# A nanobody against a bacterial DHHA1 domain-containing protein

The target is a bacterial DHHA1 domain-containing protein, possibly just one domain of it: MGILTDTGGFRFANTTPRVLQVAGALLERGVDPESIYESVYASAPEGRVRLTAEVLGTLVVEPERGLAWVTVPPDALQRHRATADDLDGIVEYPRSIAGVRLALLFRQLANGKVKVSFRSLGDVDVAELAHRFGGGGHRKAAGASLEGTLAEAQAQVLAAARQYLNGR

The starting binder is a nanobody (VHH): QVQLQESGGGLVQAGGSLRLSCAASGTISDVIFSGWYRQAPGKQREWVAGIDSDDRTTYADFVKGRFTISRDNAKNTVFLQMNSLKPEDTAVYYCNRRYVGLPGSRQPWGKGTQVTVSS

Computed backbone of the complex, before any changes:
Amino acid sequence: MGILTDTGGFRFANTTPRVLQVAGALLERGVDPESIYESVYASAPEGRVRLTAEVLGTLVVEPERGLAWVTVPPDALQRHRATADDLDGIVEYPRSIAGVRLALLFRQLANGKVKVSFRSLGDVDVAELAHRFGGGGHRKAAGASLEGTLAEAQAQVLAAARQYLNGR
Amino acid sequence: QVQLQESGGGLVQAGGSLRLSCAASGTISDVIFSGWYRQAPGKQREWVAGIDSDDRTTYADFVKGRFTISRDNAKNTVFLQMNSLKPEDTAVYYCNRRYVGLPGSRQPWGKGTQVTVSS
């Protein structure tokens, strides 16, 4: 019972109902509590950490506008033995910068399209921005896919983002 | 609705220059971004250059240093100055503009102007 009495293993902030359901079922079957923790909270592979560092190394900030973005370099997922799921949450880093109202993540897809992830803070409605490019989502989190090269997609989306922020 | 018309194409020898124009009529709202594209026979349309409402310019790698995009807001016109032309620049050149308030599927395209560069 070390995990249950040591709240560090099931800290409330990172515990979901699904985690507790899985842990309970495994404990009933006699599975070691430390093995349950490792299985449920699967340590981040070195590749995911290195991918995150490389993507964040591309950071650009326009502080006067509250705009920031990052770009996934070509073949970065392959080079770090990572998947698209390993990009989840990376855009929250540029969004978290003091003064940033809008953060973007750009990724060239294998099908030749460019995926853009939008995140905002405050009154910026990223679903509206994504809609201009045939995408959608929620007010604070949205996405779109654009035809063309990464350079073209960045030029168009950044132009729209700058125009949007200037009027707000 | 907004209508776009390209002009300025033609036949030119390698090393020569052309200036393309894209005039717009029926403007609904302010322009966010203007772009030049090209399509050679049997190839996909590819982006060449863009200019935003703050006059920030961007260029495809294959044309950097040779082409310059600019605009004249008073005449609602965007230009592409093409210098040091090469035979591989031969294509139909199109302009496209993105306007505030128009959805992506309704963003207008011009009819194109032929550029032919002889060796």

Residues are numbered sequentially along each chain, not by an antibody scheme. All structures and outcomes here are computed, and none has been measured.

The site is mostly helical. Its main stretch, target residues A151 to Q163, presents several alanines among the polar side chains E152, Q156, R162 and Q163. Target R132 and F133 lie on a neighboring helix, and R65 is in a nearby loop.

In the starting model, the nanobody's CDR1 residues I32 and F33 cover the main helix around target A159. From the framework, Y37 hydrogen-bonds to target E152 and Q156, and W47 rests on target A151 and E152. CDR2 faces target R65 and R162, while CDR3 reaches R132, F133, Q156 and Q163.

Every replacement is made in the nanobody. Each variant is built on, and compared with, the baseline, meaning the best design up to that point.

Variant 1. F33Y and R56H are made together. In CDR1, F33 lies against target A155, Q156 and A159. In CDR2, R56 leans on target R162, with its positive charge close to both that arginine and R65. The variant is predicted to bind more tightly and becomes the baseline. Y33 covers the same residues as F33, and H56 still touches R162 without the close approach of like charges. Relief of repulsion is a plausible cause, since histidine is mostly neutral, but neither replacement is tested alone.

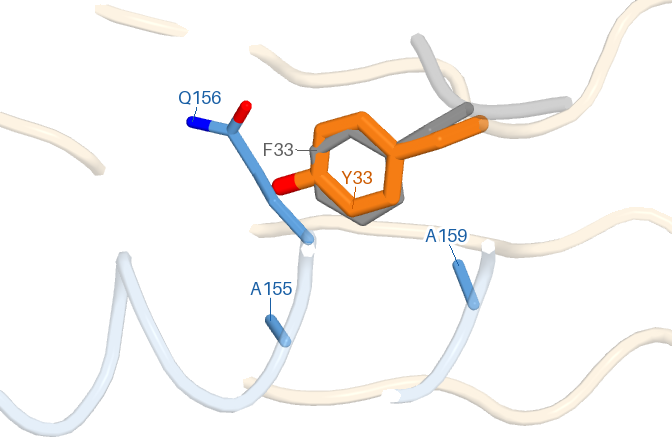
F33Y beside target A155, Q156 and A159, with the old side chain in gray, the new one in orange and target residues in blue. The close-ups each come from a single predicted structure, whose polar contacts are dashed; the text counts only contacts that most of the models share.

Variant 2. This variant combines Y33N, D52N and V100I. Y33 covers target A155, Q156 and A159, D52 in CDR2 touches A159 and forms a salt bridge with R162, and V100 in CDR3 grazes Q163. Predicted binding is far weaker, and the baseline stands. The model cannot place the nanobody reliably, so there are no new contacts to read. Losing an aromatic ring and a charge pair could both matter, but their shares cannot be separated here.

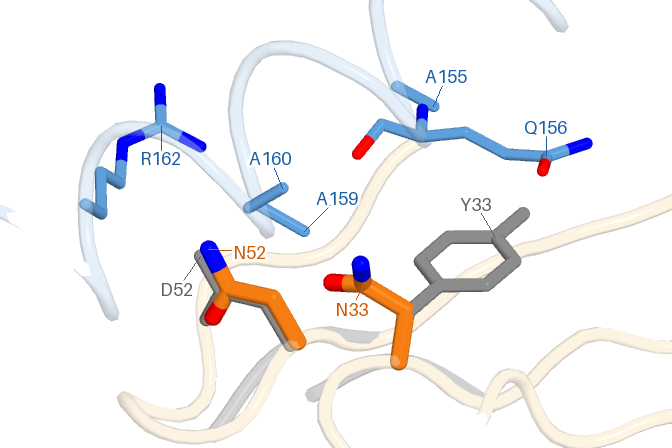
Y33N and D52N laid onto the baseline pose, with target A155, Q156, A159, A160 and R162.

Variant 3. R98A shortens a CDR3 side chain that hydrogen-bonds to the backbone of target R132, rests on F133 and makes another hydrogen bond to Q156. The replacement is computed to be strongly unfavorable and is dropped. No dependable binding mode emerges. A methyl group is probably too small to reach either helix, and nothing else in the variant makes up for those contacts.

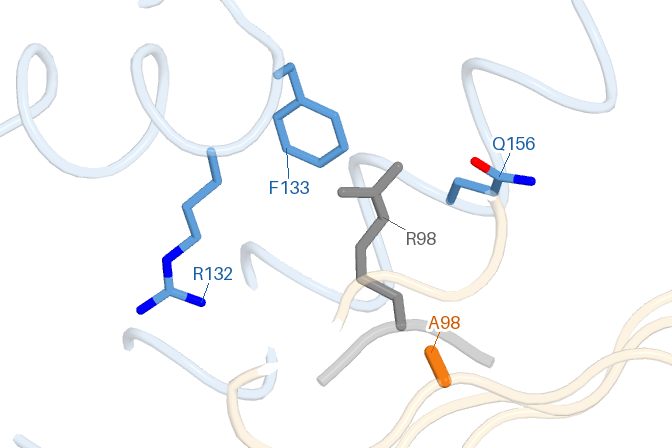
R98A with target R132, F133 and Q156.

Variant 4. V100Y puts a large aromatic residue where valine only brushes target Q163. The nanobody is predicted to bind much more weakly, so V100 stays. Y100 lies against target R132 instead of Q163. The ring may be too bulky for the valine's place, though the contacts alone do not account for so large a loss.

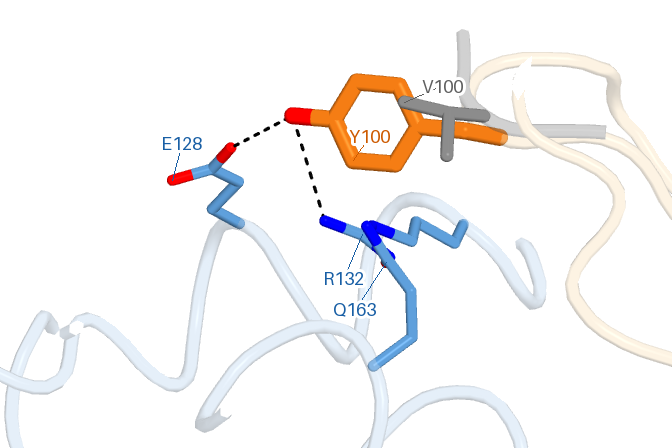
V100Y with target E128, R132 and Q163.

Variant 5. D52L exchanges the aspartate that touches target A159 and pairs with R162 for a hydrophobic residue of similar size. The change is computed to be highly unfavorable and is not kept. The position of the nanobody becomes uncertain. Leucine could in principle sit against an alanine, but it offers nothing to the charged end of R162, which suggests that the salt bridge matters.

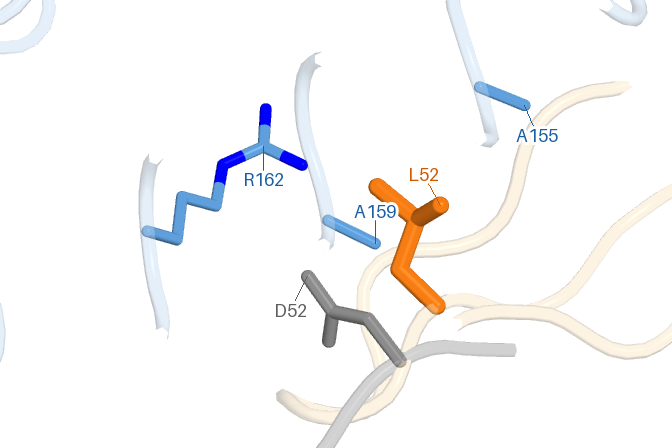
D52L with target A155, A159 and R162.

Variant 6. Y33G removes the ring lying over target A155, Q156 and A159, and D52T replaces the partner of target R162 with a small, neutral side chain. Together they are predicted to weaken binding greatly, leaving the baseline unchanged. The model settles on no convincing complex. Both original residues touch A159, so the pair probably strips the center of the interface, although neither replacement can be blamed individually.

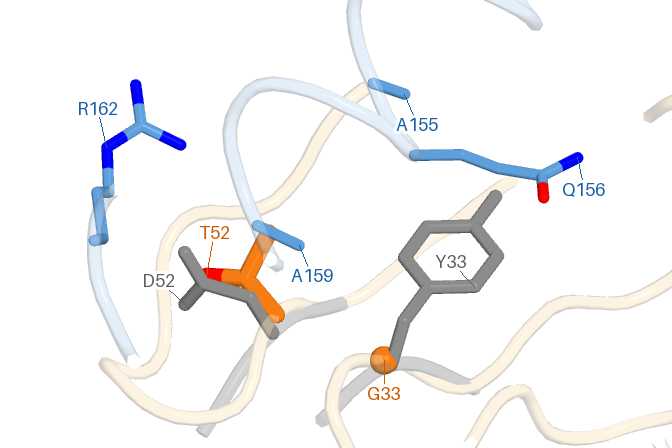
Y33G and D52T laid onto the baseline pose, with target A155, Q156, A159 and R162.

Variant 7. D54E lengthens an acidic CDR2 side chain by one methylene. In the baseline, D54 forms a salt bridge with target R65 and a hydrogen bond with N166. The replacement is computed to be favorable, and E54 is carried forward. Glutamate makes the same two interactions. Its extra reach and flexibility may let it meet these loop residues with better geometry, but the contacts themselves show no difference.

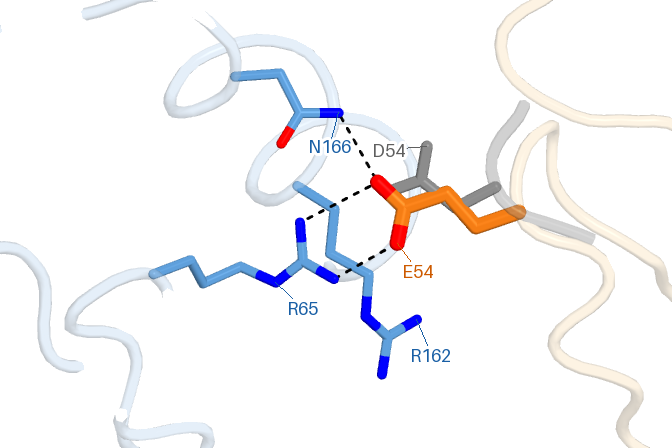
D54E with target R65, R162 and N166.

Variant 8. I32W, Y33S and H56K are introduced at once. I32 sits on target A159, A160 and Q163, Y33 on A155, Q156 and A159, and H56 on R162. This variant is predicted to bind far more weakly and is set aside. It yields no trustworthy model of the complex. Tryptophan may crowd the helix, serine gives up the ring's broad contact, and lysine returns a positive charge to the vicinity of R162. Any of these could contribute.

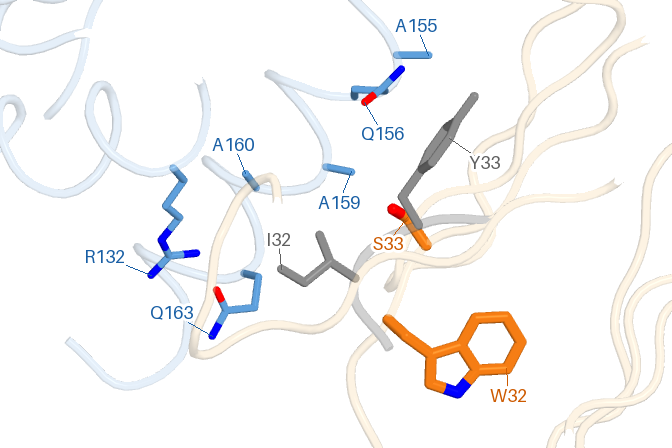
I32W and Y33S laid onto the baseline pose, with target R132, A155, Q156, A159, A160 and Q163.

Variant 9. D52A trims the residue that contacts target A159 and R162 to a methyl group. The computed effect is strongly unfavorable, and D52 is retained. Again the nanobody cannot be docked with confidence. Alanine adds no bulk, so crowding is unlikely to explain the result. Loss of the carboxylate is the simplest explanation that covers both this replacement and D52L.

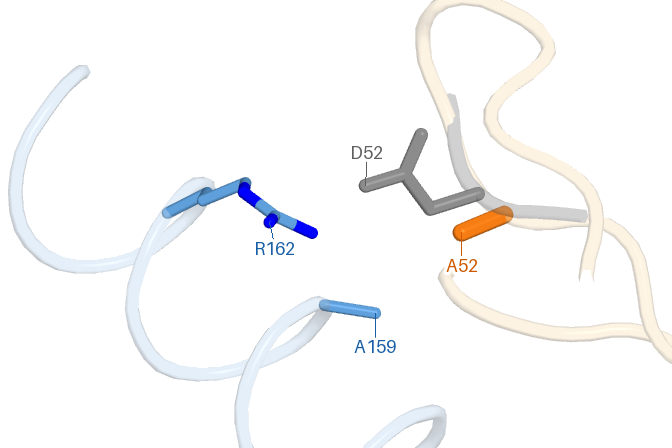
D52A with target A159 and R162.

Variant 10. The replacements are H56Y, R98M and V100H. H56 touches target R162, V100 touches Q163, and R98 lies on F133 while hydrogen-bonding to Q156 and the R132 backbone. Binding is predicted to be much weaker, and none of the three is kept. Y56 still meets R162, and M98 lies against F133 and Q156 but loses both hydrogen bonds. H100 gains a hydrogen bond to Q163, and the nanobody's G104 gains a backbone-to-backbone one with R132. The loss of a polar group beside Q156 or the added bulk at 56 and 100 may outweigh these gains, but the contacts do not settle it.

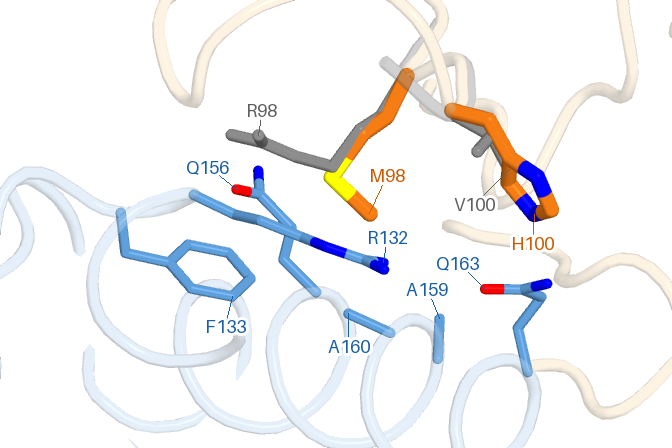
R98M and V100H with target R132, F133, Q156, A159, A160 and Q163.

Variant 11. T58A in CDR2 accompanies R98N and G104V in CDR3. T58 rests on target A155, R98 links target R132, F133 and Q156, and G104 makes only marginal contact with R132. The combination is predicted to bind more tightly and becomes the baseline. A58 hardly reaches A155, and N98 keeps only the hydrogen bond to Q156. V104 now forms a backbone-to-backbone hydrogen bond with R132 and sets its side chain against F133. Two residues thus appear to share the arginine's former role, which may explain why shortening residue 98 is tolerated here and not in R98A. No one replacement can be given the credit.

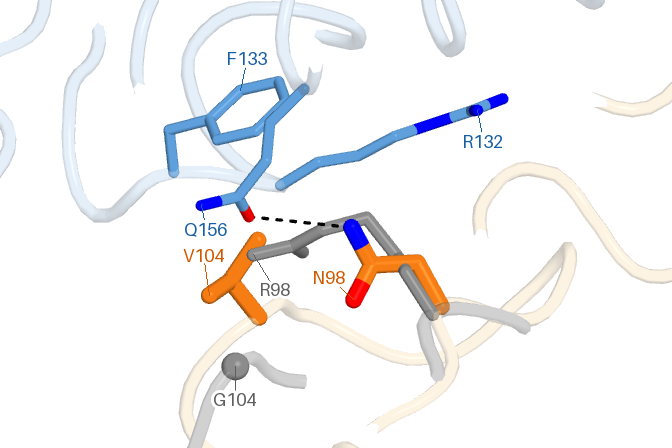
R98N and G104V with target R132, F133 and Q156.

Variant 12. E54V and A58L make two CDR2 positions more hydrophobic. E54 pairs with target R65 and hydrogen-bonds to N166, while A58 just skims A155. The pair is computed to be unfavorable, so the baseline holds. V54 loses both polar interactions and only grazes R65 and R162. L58 fits against target A151 and A155, and the backbone of the nanobody's L102 picks up a hydrogen bond to R132. These additions apparently fail to offset the lost interactions at 54, though an adverse effect of L58 cannot be excluded.

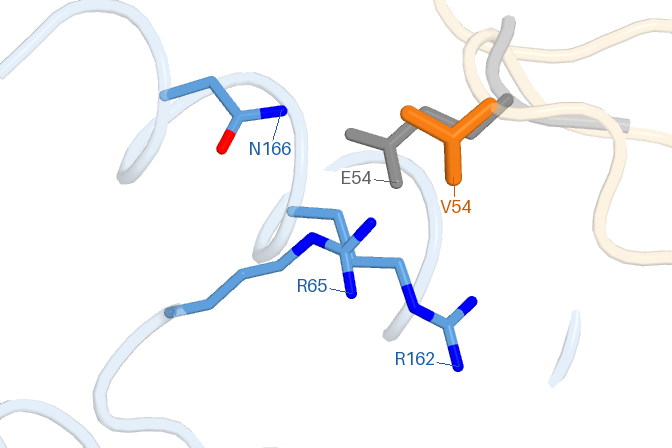
E54V with target R65, R162 and N166.

Variant 13. D52E keeps the negative charge but lengthens the side chain that touches target A159 and pairs with R162. The variant is predicted to bind far more weakly and is discarded. E52 still contacts A159, but the salt bridge is gone. Charge alone therefore seems insufficient, with the carboxylate needing to sit at aspartate's distance from the backbone. The same extension that is favorable at 54 does not transfer to 52.

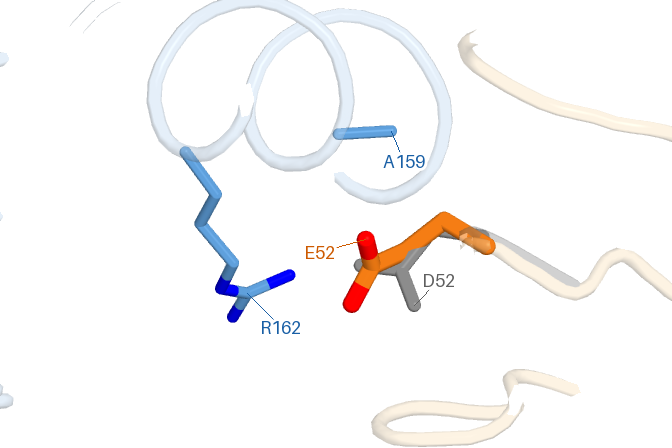
D52E with target A159 and R162.

Variant 14. D52N, now made on its own, keeps the size and shape of the residue facing target A159 and R162 but removes its charge. It is computed to be very unfavorable, and the baseline is unchanged. The model finds no reliable placement. Taken with D52E, this suggests that the position needs both the charge and the length of aspartate. It also shows that D52N could have been enough to cause the loss in variant 2.

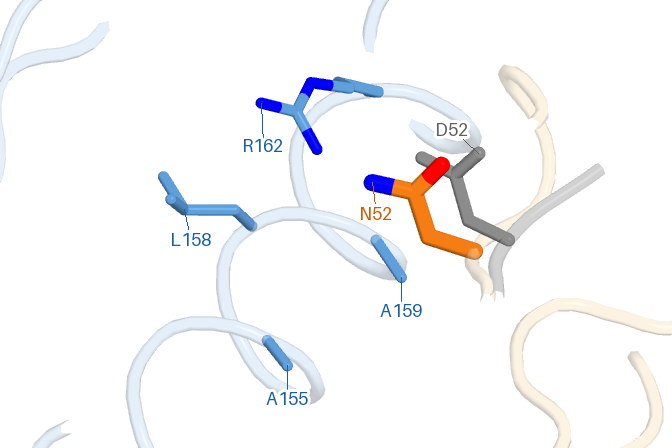
D52N laid onto the baseline pose, with target A155, L158, A159 and R162.

Variant 15. N98H places an imidazole ring where asparagine hydrogen-bonds to target Q156. Predicted binding is tighter, and H98 is adopted. Histidine lies against Q156 without the hydrogen bond, so that bond is not essential in this background. The ring may fill the space better while remaining polar, but the contacts give no clear reason for the gain.

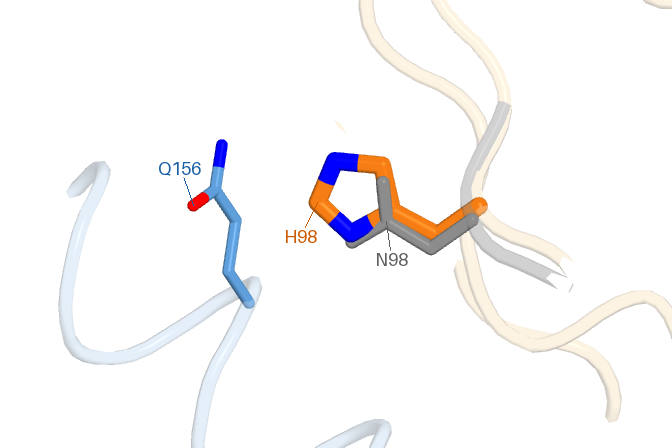
N98H with target Q156.

The best design overall is variant 15, which differs from the start by F33Y, D54E, R56H, T58A, R98H and G104V. It is predicted to bind far more tightly than the starting nanobody, and its interface is modelled with confidence.

Its sequence is: QVQLQESGGGLVQAGGSLRLSCAASGTISDVIYSGWYRQAPGKQREWVAGIDSEDHTAYADFVKGRFTISRDNAKNTVFLQMNSLKPEDTAVYYCNRHYVGLPVSRQPWGKGTQVTVSS

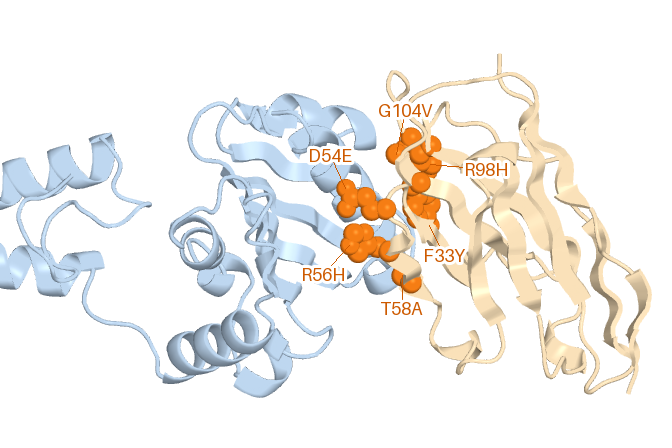
The whole final complex, with the target in pale blue, the nanobody in pale orange and the side chains that differ from the start as orange spheres.

Against this target, the predictions most clearly favor aspartate at nanobody position 52, paired with target R162. Leucine, alanine, asparagine and glutamate each cause a large predicted loss there. Around it, they favor an acid at 54, preferably glutamate, for target R65 and N166, and histidine at 56, although the evidence against a positive charge there comes only from combined replacements.

On the alanine-rich helix, the favored designs keep I32 and an aromatic ring at 33, though neither position is varied alone. Framework Y37 and W47 hold the region around target E152 and are never varied, while position 58 can be as small as alanine.

In CDR3, the predictions favor histidine at 98 against target Q156, a compact valine at 100 by Q163, and valine at 104 to meet F133 and the R132 backbone. They argue against tyrosine at 100, against cutting residue 98 back to alanine with nothing to take over its contacts, and against trading the CDR2 salt bridges for hydrophobic contact.